Designing an antibody Fv against a DUF1799 domain-containing protein

The target is a DUF1799 domain-containing protein from Pseudomonadota.

Target sequence: MEIPPDQVEAVTLFFSLATQWREGFSGRIGLDYAAIRPTAEMAGIELTPDLFRDLRAMETEALKVWSEKRT

Starting Fv, with VH and VL each numbered sequentially: VH: QVQLVQSGAEVKKPGASVKVSCKASGYTFTDYLISWVRQAPGQGLEWMGWIFPELDLTSYNQKLQGRVTMTTDTSTSTAYMELRSLRSDDTAVYYCARSGTSSPTYFDYWGQGTLVTVSS VL: DIVMTQSPDSLAVSLGERATINCKSSQSLLSSLNQKNLLTWYQQKPGQPPKLLIYWASTRASGVPDRFSGSGSGTDFTLTISSLQAEDVAVYYCQSVRKLRYTFGQGTKLEIK

Backbone model:
């Protein structure tokens, strides 16, 4: 897995959301975006638009990695 | 008390594979990254990759050319590193290390090391 | 990606004297969001695994004696041992991280003079 963002808070938040994935028929399909703000607040991470974009880059990369494992 | 206990020393021939285990205790295993770091005799440290157990996500050092696989068994809190197609220059002490409590940017606990000797 | 260069490769210092080890990175290690320098120091004694000394350039890990200090920012960092003790004989490594890829310096061997 590549880590697209340089910001360590985005990486920390991504892993803090490990139990907050939506599940489809073939596995994880995306993060539950409703969980992002409460998780960031509990982790002491200031959620900004830039941090959210970085989190989405992490989400996209994880989905790519899991898709490749299924093939 | 956080502890990482590794499997014993191994002697292998070129072309074989080795699988080293790292049993974790004293913390919630699925909350932290485990990295593998190796050290050839008399040489420095080389990062090999990490695994995040909860999501089964990995990242590998590309210098290993796809010869490495990292896995976990969360029921036993154990991480594994497998290195395939062994060469004599893979002779090293192999360490597992846990990510830092405050950040994944450093390693705060290390296993005791596992010597893997690859000899022809 | 990041090249980590330590200096010197080895040094000998008398007991009770000050030891200084330098680490230079090819890229800035300053994280713009949290303003932390993502530079770590480890101590490795013969026959032992590395031990965490300092993270975020200047934060001592739990149980590390006050004689160990880290300083620097950006690309230039220093580990200082204010009064060398016999148990400080080890190889010292700096480590950088970027996008969760980790790179170590080549190590600095510290001996008693």
């Amino acid at each position: 897995m590549e880590i697209p963002p340089d910001q360590v808070e985005a990486v920390t938040l991504f892993f803090s959301l490990a139990t907050q994935w939506r599940e489809g028929f073939s596995g994880r399909i995306g993060l539950d975006y409703a969980a992002i703000r409460p998780t960031a607040e509990m982790a002491g991470i200031e959620l900004t638009p830039d941090l959210f974009r970085d989190l989405r880059a992490m989400e996209t990369e994880a989905l790519k990695v899991w898709s490749e494992k299924r093939t | 008390q956080v502890q990482l206990v590794q499997s014993g020393a191994e002697v292998k021939k070129p072309g074989a594979s080795v699988k080293v285990s790292c049993k974790a205790s004293g913390y919630t295993f699925t909350d932290y990254l485990i990295s593998w770091v190796r050290q050839a005799p008399g040489q420095g440290l080389e990062w090999m990759g990490w695994i995040f157990p909860e999501l089964d996500l990995t990242s590998y050092n590309q210098k290993l050319q796809g010869r490495v696989t990292m896995t976990t068994d969360t029921s036993t809190s154990t991480a594994y590193m497998e290195l395939r197609s062994l060469r004599s220059d893979d002779t090293a002490v192999y360490y597992c290390a846990r990510s830092g409590t405050s950040s994944p940017t450093y390693f705060d606990y290390w296993g005791q090391g596992t010597l893997v000797t690859v000899s022809s | 990606d990041i090249v980590m260069t330590q200096s010197p490769d080895s040094l000998a210092v008398s007991l009770g004297e000050r030891a200084t080890i330098n680490c230079k990175s090819s890229q800035s290690l300053l994280s713009s969001l949290n303003q932390k320098n993502l530079l770590t120091w480890y101590q490795q004694k013969p026959g032992q695994p590395p031990k965490l000394l300092i993270y975020w350039a200047s934060t001592r890990a739990s149980g590390v004696p006050d004689r160990f200090s880290g300083s620097g920012s950006g690309t230039d960092f220093t580990l200082t041992i204010s009064s060398l003790q016999a148990e400080d004989v080890a190889v010292y490594y700096c480590q950088s991280v970027r996008k969760l890829r980790y790179t170590f310096g080549q190590g600095t061997k510290l001996e008693i003079k």

Every structure and binding outcome here is a prediction from a modeled interface, not a measurement.

Round 1. VH L57→I / VL L100→R is predicted to impair binding severely. VH L57, in CDR-H2, normally lies against target M1, F14, A62, V65 and W66, while VL L100, in CDR-L3, covers V11 and F15. The variant cannot be placed reliably. Either a reshaped side chain or a charge on this nonpolar surface could be responsible, and the starting Fv remains the working design.

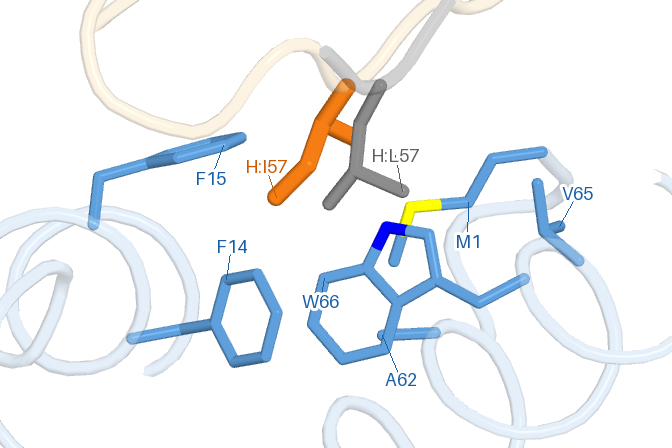
VH L57→I overlaid on the earlier pose near target M1, F14 and W66, with the old side chain gray, the new one orange and target residues blue. These views use one predicted model apiece and draw its polar contacts as dashes; the text follows the consensus of the predictions, so the two can differ.

Round 2. The calculation disfavors VH L55→I / VH P104→A. Isoleucine keeps the contacts with target A18 and W66 and reaches R28, but loses F14, perhaps because it branches closer to the backbone. VH 104, in CDR-H3, only grazes the target either way. The hydrogen bond from VL N34 to target E9 also disappears, so the cost is hard to assign.

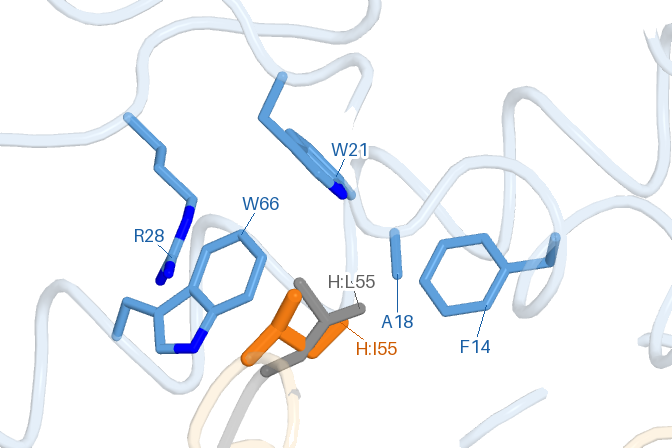
VH L55→I with target F14, A18, R28 and W66.

Round 3. VH P104→L / VL N34→L leaves predicted binding about the same. VH L104 now rests on target V11 and T12. VL L34, in CDR-L1, gives up the side-chain hydrogen bond to target E9, but bonds to it through backbone and adds contact with V8. Gains and losses may cancel, and neither mutation is kept.

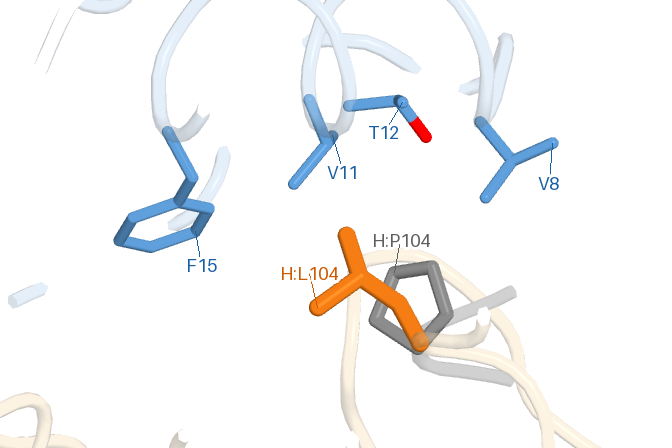
VH P104→L with target V8, V11 and T12.

Round 4. With VH F52→Y / VL K99→V, the Fv is less likely to bind, by the model. Tyrosine covers target F15 and A18 just as phenylalanine does. Valine retains I3 and P5 but loses lysine's contact with D6 and its hydrogen bond to the P4 backbone. That makes VL 99 the likelier culprit, though the added hydroxyl could contribute.

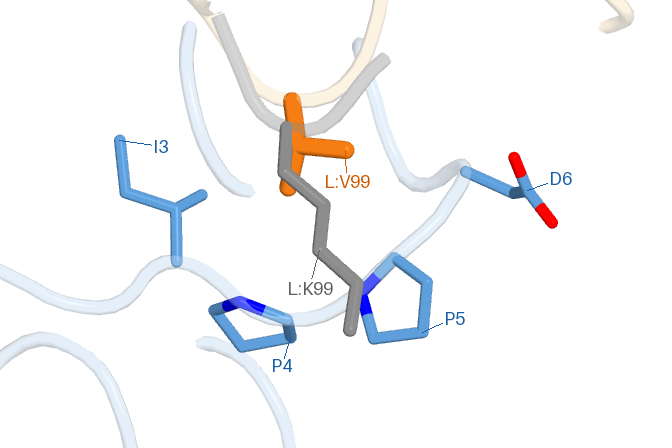
VL K99→V with target I3, P4, P5 and D6.

Round 5. VH F52→L / VH L55→V is predicted to be very harmful. The original pair meets at target A18 and spreads over F14, F15 and W66. Shrinking both plausibly leaves this hydrophobic patch underfilled, but there is no dependable pose to confirm it.

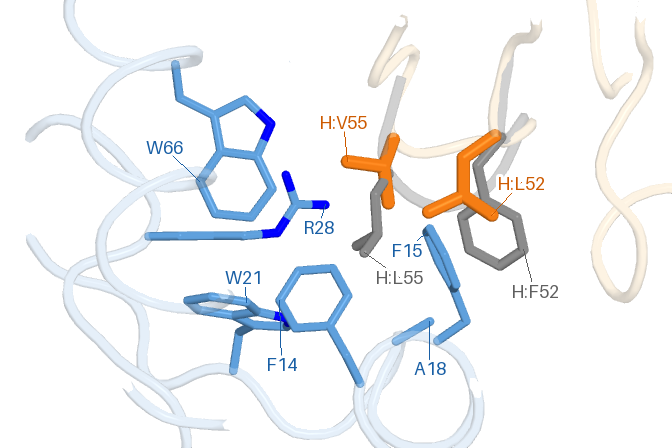
VH F52→L / VH L55→V overlaid on the earlier pose near target F14, F15, A18 and W66.

Round 6. VL S32→G is predicted to be harmless, but brings no gain and is not kept. A backbone hydrogen bond to target Q7 replaces the serine's. VL L33 loses its packing on Q7 and E9, while VL S31 finds the D6 backbone, suggesting that CDR-L1 can settle in more than one way.

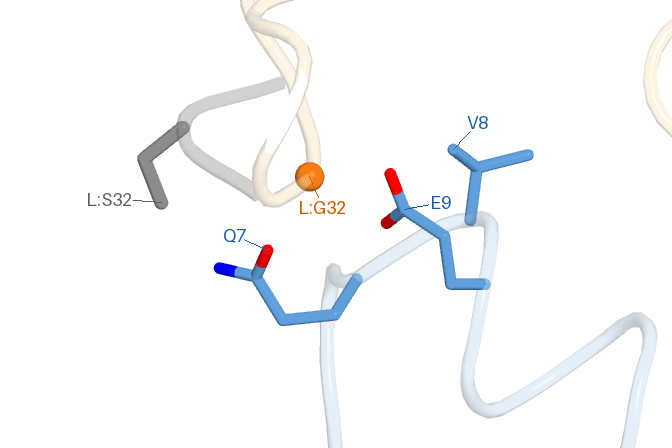
VL S32→G with target Q7, V8 and E9, the old binder overlaid on the new pose.

Round 7. VL L33→F makes little difference to the calculation. Leucine touches target Q7 and E9, and phenylalanine only Q7. These polar neighbors seem to offer a ring little, so leucine stays.

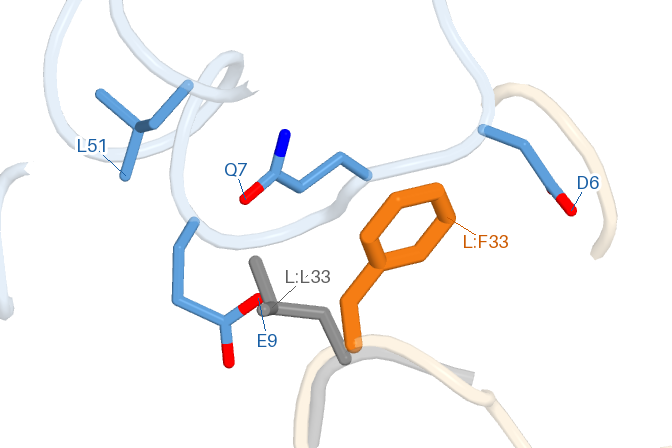
VL L33→F with target D6, Q7 and E9.

Round 8. The calculation strongly disfavors VL K99→N. Asparagine keeps target I3 and P5 and bonds to the I3 backbone, but loses P4 and D6. The salt bridge from VL R98 to D6 goes too, and new hydrogen bonds from VL S31 and S32 apparently cannot compensate. This acidic spot seems to prefer long, positive partners.

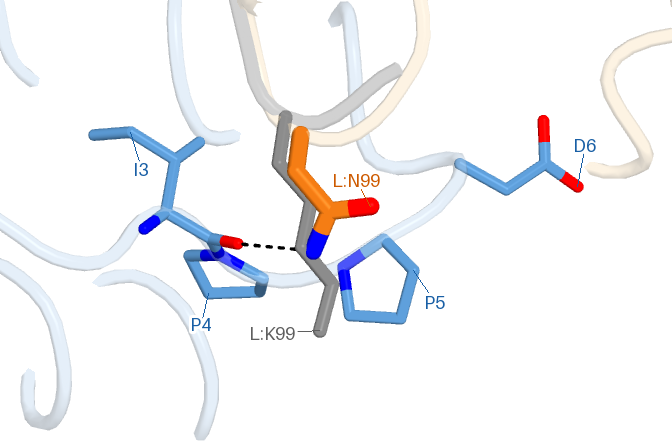
VL K99→N with target I3, P4, P5 and D6.

Round 9. VH E54→R / VH T58→S is predicted to improve binding and becomes the working design. Glutamate touches only target A18, whereas arginine extends to T19 and gains a hydrogen bond to R28 involving backbone. VH S58 preserves threonine's backbone-to-backbone bond with target M1. Arginine's reach is the natural explanation, although the two mutations are not separated.

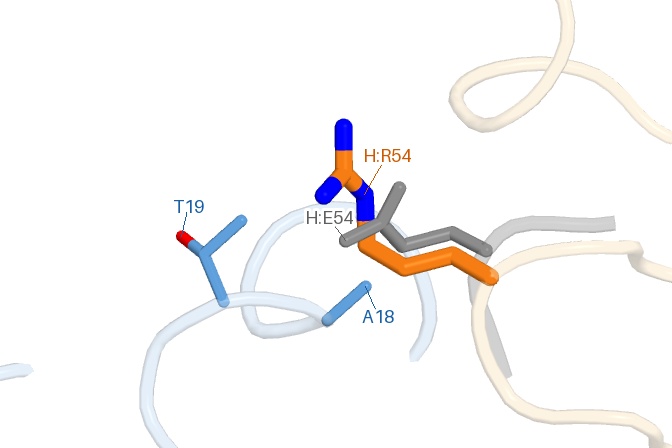
VH E54→R with target A18 and T19.

Round 10. VH D56→Y / VH S58→P is predicted to impair binding sharply. Tyrosine merely leans on target K69, where aspartate makes a salt bridge and a hydrogen bond. Proline, which has no amide hydrogen, loses the backbone pairing with M1. Nearby, VH R54 lets go of target T19 and VH L57 of W66, as though CDR-H2 has loosened.

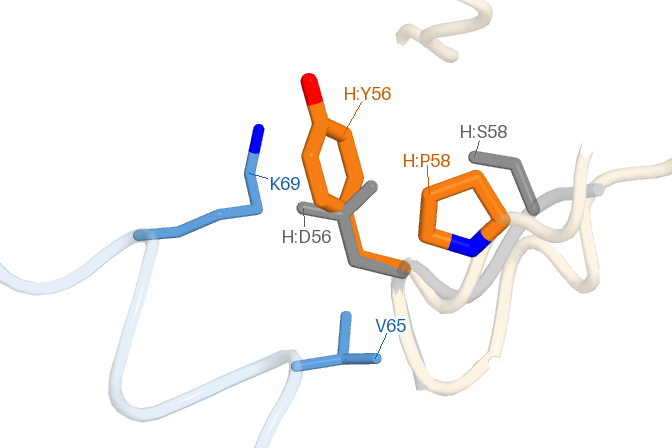
VH D56→Y / VH S58→P with target V65 and K69.

Round 11. VL K99→N, now on the updated working design, is predicted to be harmful. Here lysine forms its own salt bridge with target D6. Asparagine again holds I3 and P5 but loses D6, which supports a need for length and charge.

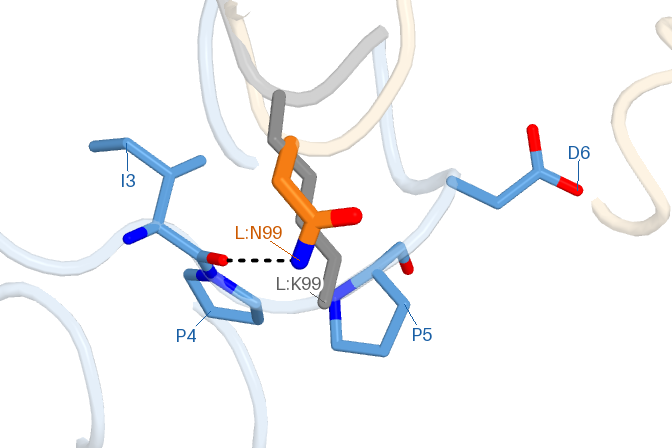
VL K99→N beside target I3, P4, P5 and D6.

Round 12. By the model, VH L55→P / VL S32→A is far less likely to bind. No trustworthy pose emerges. Since glycine is tolerated at VL 32, suspicion falls on the proline, which could distort CDR-H2 and remove leucine's hold on target F14, A18 and W66.

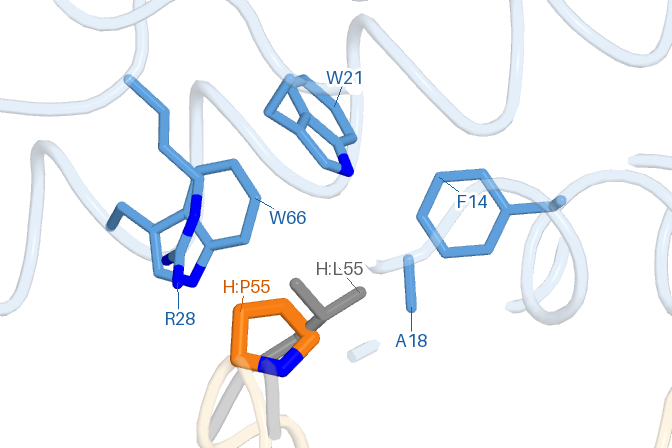
VH L55→P overlaid on the earlier pose near target F14, A18 and W66.

Round 13. VH L33→F, in CDR-H1, is predicted to be helpful and joins the working design. Both side chains contact target F15, but a ring offers it a broader face. VH L55 and VH T101 now touch F15 too, while VL L100 leaves it, VH L55 leaves target F14 and VH T105 leaves V8. Better enclosure of F15 probably outweighs those losses.

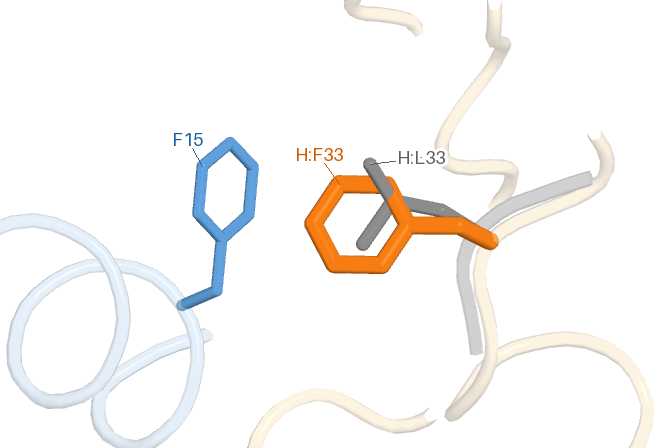
VH L33→F with target F15.

Round 14. VH L57→I / VL L38→I is disfavored by the calculation. VH I57 keeps target M1 and W66 but loses F14, A62 and V65, and VL I38 no longer holds V8. Hydrophobicity is unchanged, so leucine's shape seems to matter, as round 1 may also reflect. Neither mutation is kept.

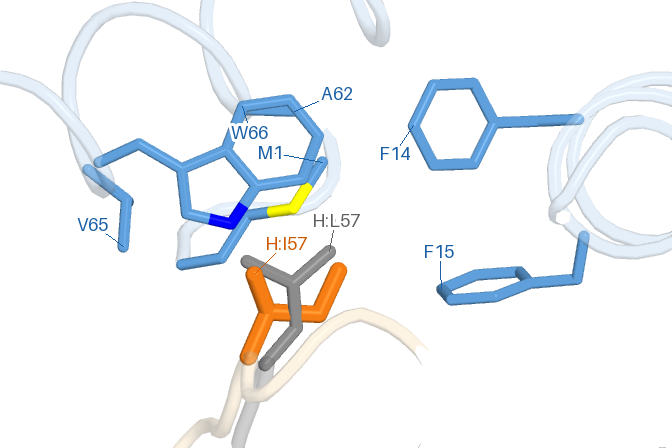
VH L57→I with target M1, F14, A62, V65 and W66.

Round 15. VH S59→D is predicted to impair binding. Serine hydrogen-bonds to the backbone of target M1, which aspartate only brushes, perhaps because a carboxylate cannot donate that bond. VL K99 also loses its bond to target P4 and its packing on D6. Serine stays.

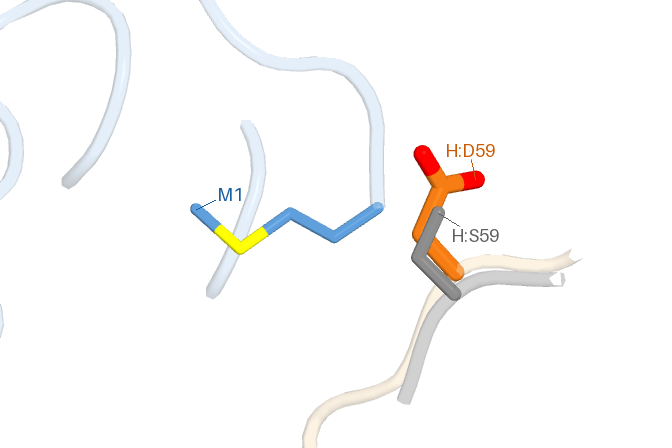
VH S59→D with target M1.

The best design is the one from round 13, carrying VH L33→F / VH E54→R / VH T58→S. Its interface is confidently modeled, and it is predicted to bind far better than the starting Fv.

Final sequence: VH: QVQLVQSGAEVKKPGASVKVSCKASGYTFTDYFISWVRQAPGQGLEWMGWIFPRLDLSSYNQKLQGRVTMTTDTSTSTAYMELRSLRSDDTAVYYCARSGTSSPTYFDYWGQGTLVTVSS VL: DIVMTQSPDSLAVSLGERATINCKSSQSLLSSLNQKNLLTWYQQKPGQPPKLLIYWASTRASGVPDRFSGSGSGTDFTLTISSLQAEDVAVYYCQSVRKLRYTFGQGTKLEIK

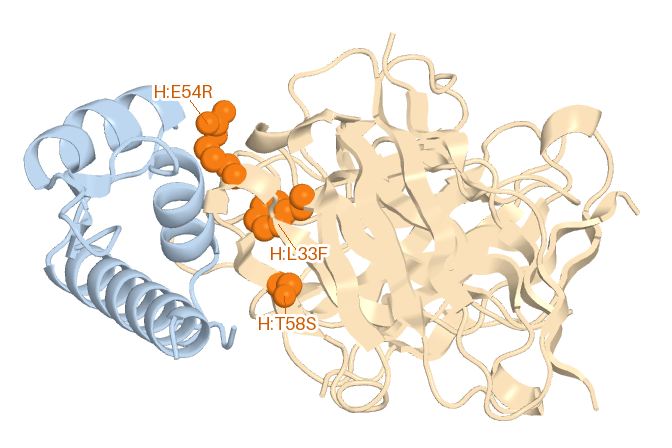
The final complex, with the target pale blue, the Fv pale orange and the side chains that differ from the start as orange spheres.

For this target, the predictions favor aromatic side chains around F15, supplied by VH F33, W50 and F52. They favor leucines at VH 55 and 57 against the surface around target W66, with VL L100 covering I3 and V11. At the edges they favor VH D56 opposite target K69, VL R98 and K99 opposite D6, and probably a long arginine at VH 54 reaching T19. Target M1 is held by the backbone of VH 58 and the serine at VH 59.

The changes to avoid are a short, neutral residue at VL 99 and aspartate at VH 59. Prolines in CDR-H2 and beta-branched replacements for its leucines also fare poorly in the model, though always alongside another mutation. VL 32 to 34, facing target Q7 and E9, tolerate the changes in rounds 3, 6 and 7 but yield no predicted gain.